Biochemist: A phenylalanine on one of the target's helices meets several binder side chains at once. The target is CMP-N,N'-diacetyllegionaminic acid synthase from Pirellulaceae: MEIVALIGVRGGSKRVKNKNSRPFAGSNLLELKIATLRRVPGIARVIVNSECDHLLDIARSSGAETIKRDPQFANDHITSSDYYQHVAENCPAEIILSASVTTPLFTVESYQKGIEAFRRADYAKHDSVTSCCRIKEFLYRDGVALNYDPQNQVRSQDLPRIMAVNYGFSIIRRDDMIKLRNIVGKRPLMIETSRLESIDIDTQEDFFIASTLYNALQAEKREAA

The starting minibinder is: RKKYSPEIEELLEFMFAAMRPDLQEATLELFEKASDDSIESLLKQYVDNVEEFRERRRRRRRR

In silico complex, binder last:
Amino acid sequence: MEIVALIGVRGGSKRVKNKNSRPFAGSNLLELKIATLRRVPGIARVIVNSECDHLLDIARSSGAETIKRDPQFANDHITSSDYYQHVAENCPAEIILSASVTTPLFTVESYQKGIEAFRRADYAKHDSVTSCCRIKEFLYRDGVALNYDPQNQVRSQDLPRIMAVNYGFSIIRRDDMIKLRNIVGKRPLMIETSRLESIDIDTQEDFFIASTLYNALQAEKREAA
Amino acid sequence: RKKYSPEIEELLEFMFAAMRPDLQEATLELFEKASDDSIESLLKQYVDNVEEFRERRRRRRRR
Repeated sequence: MEIVALIGVRGGSKRVKNKNSRPFAGSNLLELKIATLRRVPGIARVIVNSECDHLLDIARSSGAETIKRDPQFANDHITSSDYYQHVAENCPAEIILSASVTTPLFTVESYQKGIEAFRRADYAKHDSVTSCCRIKEFLYRDGVALNYDPQNQVRSQDLPRIMAVNYGFSIIRRDDMIKLRNIVGKRPLMIETSRLESIDIDTQEDFFIASTLYNALQAEKREAA
Repeated sequence: RKKYSPEIEELLEFMFAAMRPDLQEATLELFEKASDDSIESLLKQYVDNVEEFRERRRRRRRR
């Protein structure tokens, strides 16, 4: 079965102007993600879905296919569920790998792990694969501890393993994505990725942090080689 | 820990203050693998942004 990478991006953002086309590490977030996904064995095609013609031009110049999104699905008011259903309905694929441009530190190796896990999975046990990172924090809801006993506090590394979806990638059948209105299925197989890979860019500070760490990783790789 | 120029030390403070503790740990591990000269050279690219970061920090503190 063919796996198609889907990147949903939009041009407008109130918090960070032109986030997805803004200069990052000598390029921009969209170009970097397309380049990374094109290096992943097992991804047949990369499709960029956007309402913004400029982002679609960038995508085509980077070797991705494009789908123009109805602007009513590219605003601050649409729910994530409505968005996921809409982009899946318009995606010509049997299997969708959803990838975020705002996690620029995600590695080819982690995408490969997710694809391999999806292809080996028994659908009855796992209908989807999603990337995640471990929470090493003492969690409360409404004043009640969720993951530890306050009268016998353990070290954070000894906490029960609780995972947070980091939205680096999710792999799901197109029909399930439409039906469930989500990229994480009813029975997800969780693939743990590193804390560095889990960095998500939302603010100007995030841009600074992610760009610095991206360049440090590249420098470390050159020194190690 | 090597001491860098005042501007670079301030950039490090901005960077780490915006991080969760587990990201701070991962970052320190990465920086130990990279040479101090590599880290300094990398952060010098952001020295012209120091005043922008100072202003953003002041706005956050007022809230």

Structural biologist: That is Phe208. The binder has 63 residues, so every higher number belongs to the target. All structures and binding outcomes here are computed, with nothing measured.

Biochemist: Binder Leu42 rests against Asn215 and Ala216, while Leu43 grazes Thr212. Does L42Y with L43Y compromise recognition?

Structural biologist: Yes, predicted recognition suffers, and no reliable pose emerges. Two tyrosines may be too bulky against this helix.

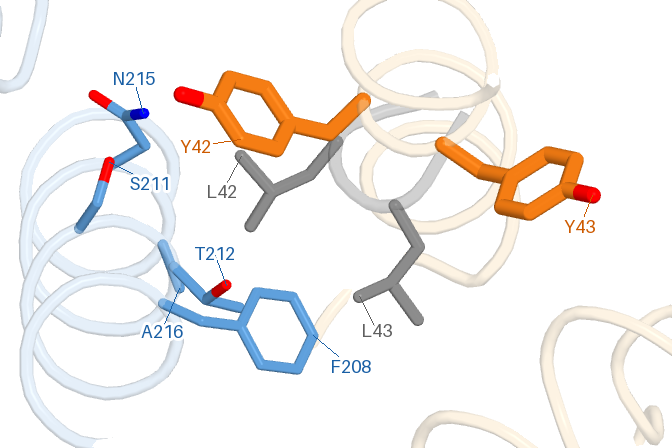
L42Y and L43Y overlaid on the earlier pose, with old side chains gray, new ones orange, and target residues including Thr212, Asn215 and Ala216 blue. These views use one predicted model apiece and draw its polar contacts as dashes; the text follows the consensus of the predictions, so the two can differ.

Biochemist: In binder helix 2, Asp22 forms a salt bridge with Arg195, and Ala26 touches Arg195 and Leu196. D22Q with A26P: keep, cut, or indifferent?

Structural biologist: Cut; predicted binding worsens, and the placement is uncertain. Glutamine removes a charge and proline can distort a helix, so either could be responsible.

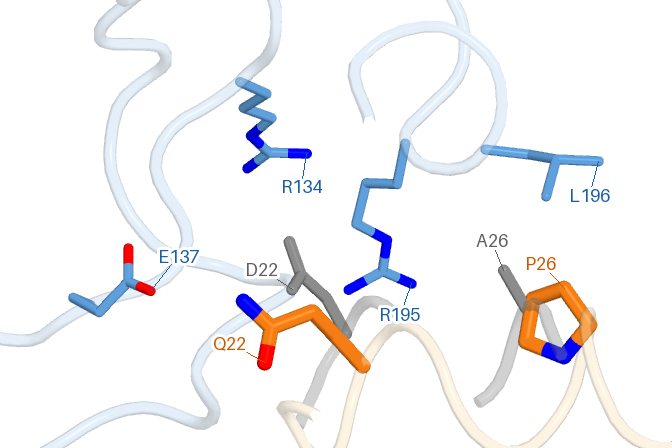
D22Q and A26P near target Arg195 and Leu196.

Biochemist: Leu11, in helix 1, contacts Phe208. Would L11E with D22Q bind less well than the best design so far?

Structural biologist: Yes, less well in the prediction, with no dependable pose. A carboxylate beside the ring or the missing Asp22 charge could explain it.

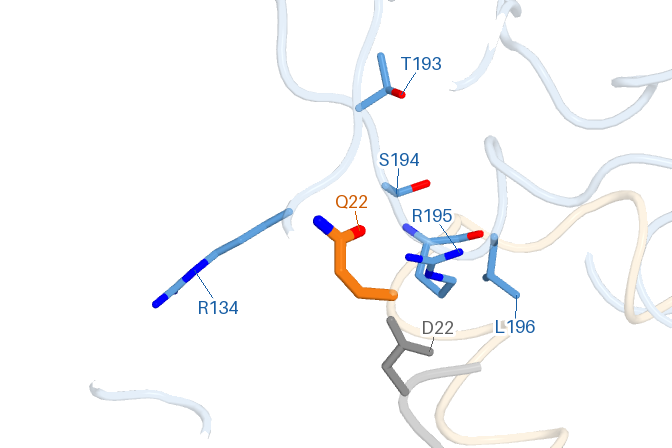
D22Q overlaid on the earlier pose near target Arg134, Arg195 and Leu196.

Biochemist: In helix 3, Ser38 hydrogen-bonds to Glu223 and Phe53 meets Phe208. What happens with S38H and F53L?

Structural biologist: Predicted binding decreases, and the docking is unresolved. Histidine may fit poorly in serine's place, or leucine may cover Phe208 less well.

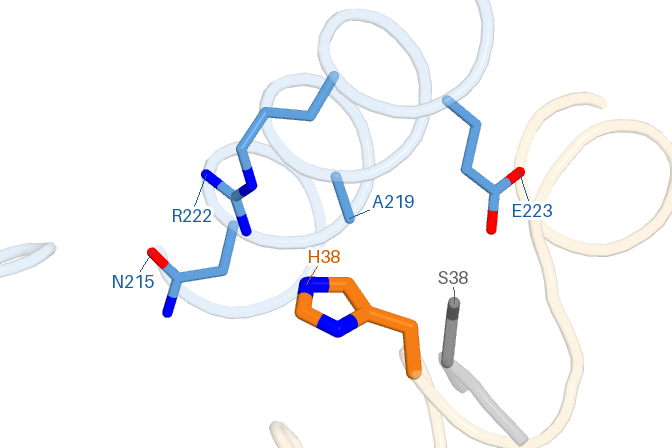
S38H near target Ala219, Arg222 and Glu223.

Biochemist: Loop residue Met19 touches Ile209, while Tyr46 lies against Phe208 and hydrogen-bonds to Ser211. Does M19Y with Y46K compromise recognition?

Structural biologist: No, predicted recognition is about the same. Tyr19 contacts Glu205 and Ile209 and hydrogen-bonds to Thr203; Lys46 lies along Phe208 and Thr212. Arg20 gains a salt bridge to Asp206 as Arg56 loses one to Glu205. Gains may offset losses, and the starting design stays.

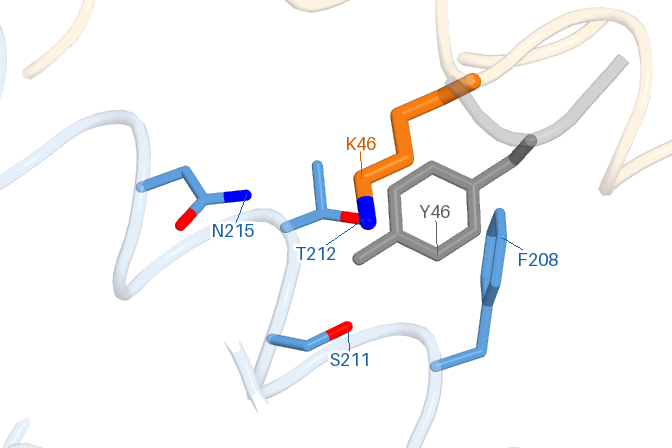
Y46K near target Phe208, Ser211 and Thr212.

Biochemist: Ala34, in the loop before helix 3, only brushes Glu223. What is your call on A34I?

Structural biologist: Keep; predicted binding improves greatly. Ile34 reaches Ala216, Ala219, Glu220 and Glu223, and neighbouring Lys33 gains a salt bridge to Glu220. The larger hydrophobic side chain probably fills space over the target's small alanines. This becomes the best design so far.

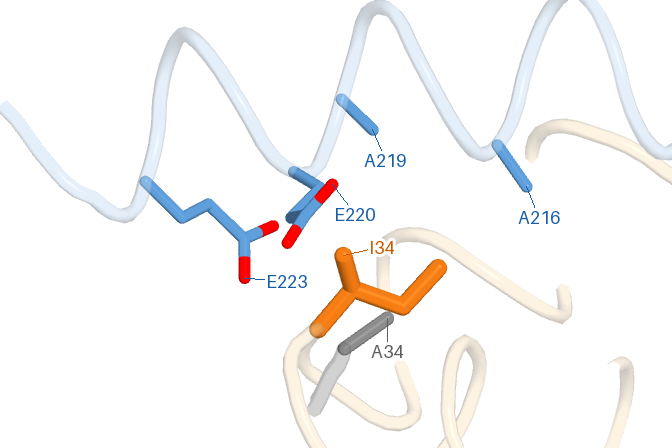
A34I near target Ala216, Ala219, Glu220 and Glu223.

Biochemist: Phe53 sits against Phe208, and Arg57 has no lasting target contact. Would adding F53Y and R57H make that design bind less well?

Structural biologist: No, it is predicted to bind better. Tyr53 touches Gln204 as well as Phe208, while His57 has no steady partner. Asn49 joins Phe208 as Leu11, Met15 and Leu43 leave it. Tyrosine's extra reach may help, but the replacements are not separated. Both carry forward with A34I.

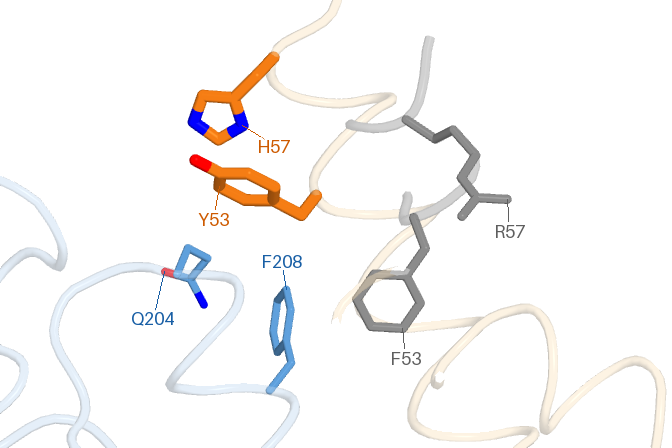
F53Y and R57H with target Gln204 and Phe208, the old binder overlaid on the new pose.

Biochemist: Ser38 still hydrogen-bonds to Glu223. What does S38T do to binding?

Structural biologist: Modelled binding decreases. Thr38 keeps the bond, but Phe31 leaves Ala216 and Asn49 leaves Phe208. The added methyl may nudge the helices into a less favorable fit.

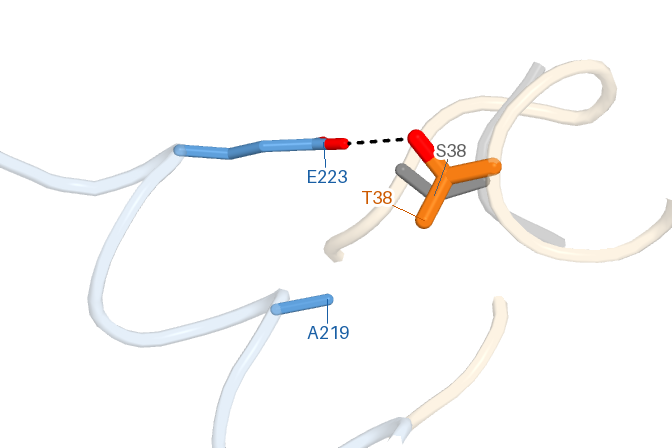
S38T near target Ala219 and Glu223.

Biochemist: Glu9, in helix 1, has no consistent target partner. Does E9Q compromise recognition?

Structural biologist: Yes, severely, according to the prediction. Gln9 has no partner either, yet the binder shifts and loses the salt bridge between Asp22 and Arg195. Local contacts do not explain why.

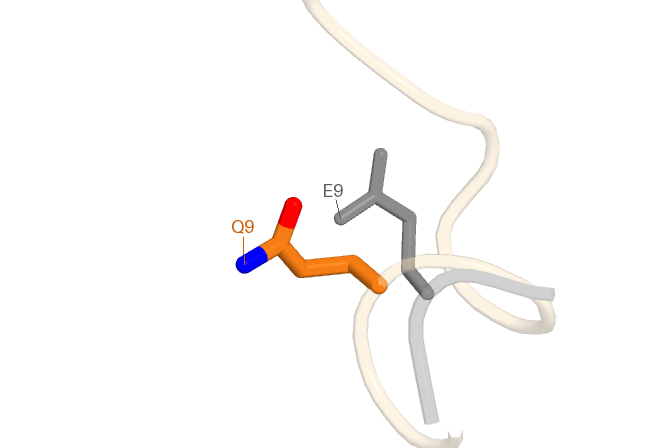
E9Q, with no target residue near enough to draw.

Biochemist: Loop residue Arg20 pairs with Glu137 but sits near positively charged Arg195; Arg54 makes no stable target contact. Keep or cut R20E with R54Y?

Structural biologist: Cut; computed binding worsens. Glu20 pairs with Arg195 but now faces negatively charged Glu137, and Tyr54 stays unengaged. The reversal seems to trade one repulsion for another, though Tyr54 could also contribute.

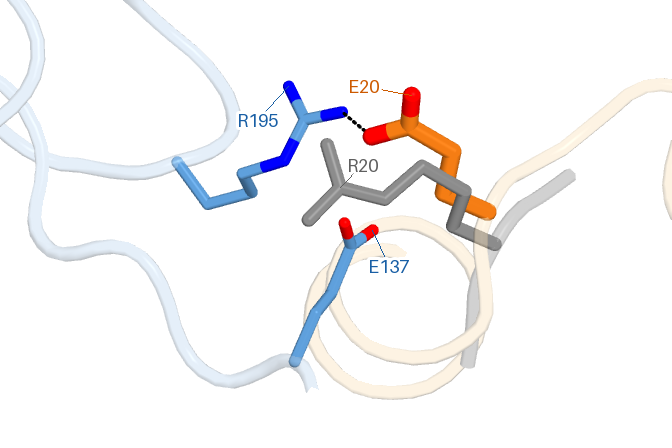
R20E near target Glu137 and Arg195.

Biochemist: Arg20 has its Glu137 bridge, and Ile34 covers the patch around Ala219. Would R20N with I34V bind less well?

Structural biologist: Yes, predicted binding is far weaker, with no trustworthy pose. Asparagine cannot form the salt bridge and valine has less reach; either or both may matter.

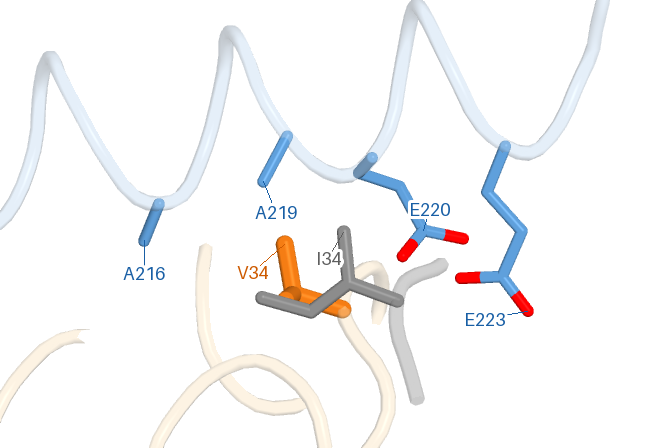
I34V near target Ala216, Ala219, Glu220 and Glu223.

Biochemist: Arg1, at the binder's tip, has no persistent target contact. What happens with R1H?

Structural biologist: Binding is expected to decrease. His1 is also unengaged, while Ala18 loses Glu205 and Ala26 loses Arg195. The contacts offer no direct explanation for these distant effects.

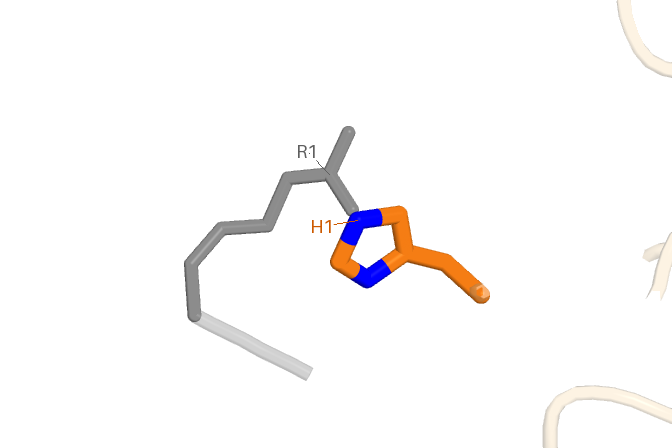
R1H with the old binder overlaid on the new pose and no target residue near enough to draw.

Biochemist: Asp22 pairs with Arg195, and Leu42 touches Asn215 and Ala216. Does D22N with L42I compromise recognition?

Structural biologist: Yes, predicted recognition declines. Asn22 still touches Arg195 but loses the salt bridge, while Ile42 keeps leucine's partners and adds Thr212. The lost charge is a plausible cause, though isoleucine's branching may also matter.

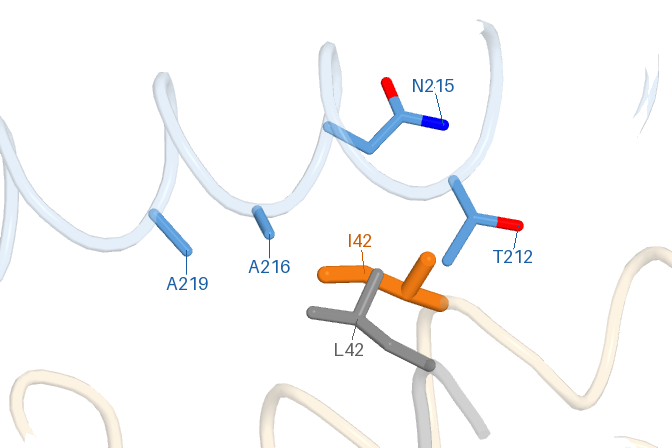
L42I near target Thr212, Asn215 and Ala216.

Biochemist: Back to Arg20, near Glu137 and Arg195. What is your call on R20E alone?

Structural biologist: Cut; predicted binding worsens even without R54Y. Glu20 bridges to Arg195, but the Glu137 bridge disappears, and Asn49 and Val50 leave Phe208 as Leu11 and Met15 return. The new pairing apparently does not repay those changes.

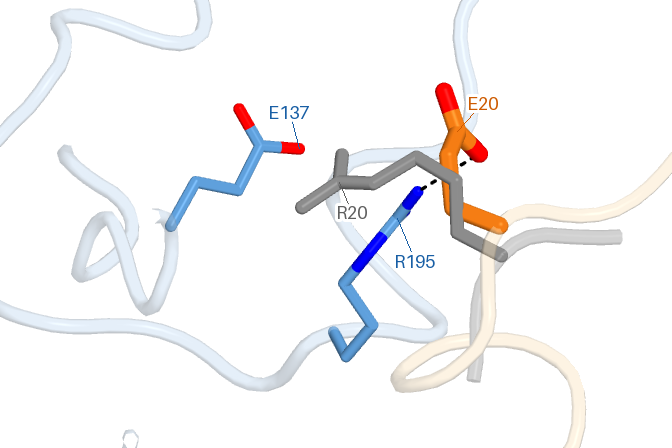
R20E beside target Glu137 and Arg195.

Biochemist: Ala18, in helix 1, rests on Glu205. Would A18D bind less well than the best design so far?

Structural biologist: Yes, far less well in the model. Asp18 hardly reaches Glu205, the binder shifts, Asp22 loses its salt bridge, and Leu30 leaves Ala216 and Glu220. Repulsion between Asp18 and Glu205 is the likely cause.

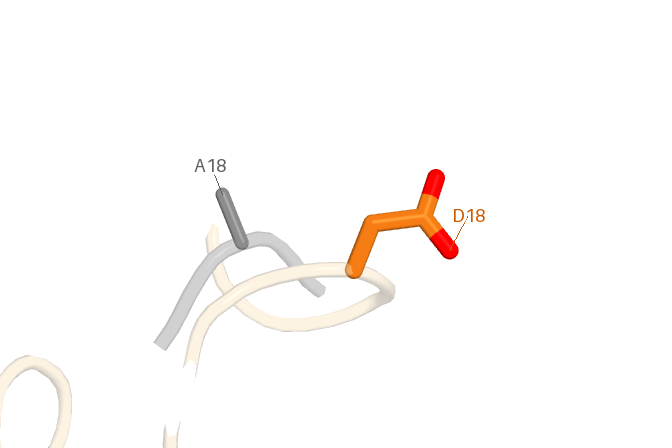
A18D with the old binder overlaid on the new pose and no target residue near enough to draw.

Biochemist: Which design is best overall?

Structural biologist: The one carrying A34I, F53Y and R57H, with a confidently modelled interface and far better predicted binding than the start: RKKYSPEIEELLEFMFAAMRPDLQEATLELFEKISDDSIESLLKQYVDNVEEYRERHRRRRRR

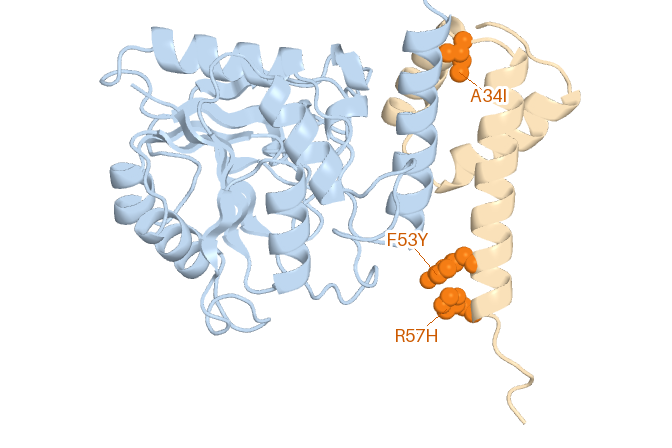
The final complex, with the target pale blue, the binder pale orange, and the A34I, F53Y and R57H side chains as orange spheres.

Biochemist: So what does this target want from a binder?

Structural biologist: The predictions favor hydrophobic coverage of the target's helical face. Ile34 over Ala216 and Ala219 has the clearest support, with Leu30 and Leu42 alongside. Tyr46, Asn49, Val50 and Tyr53 surround Phe208, though the gain with Tyr53 appears only together with His57. Around that core, they favor acidic Asp22 for Arg195, basic Arg20 for Glu137 and Lys33 for Glu220, and small, polar Ser38 for Glu223.

They disfavor an acid at binder position 18 or 20 and threonine at 38. Tyrosines at 42 and 43 and proline at 26 are suspect, but only from paired replacements. They also favor keeping Glu9 and Arg1, so a residue without steady target contacts is not necessarily free to change.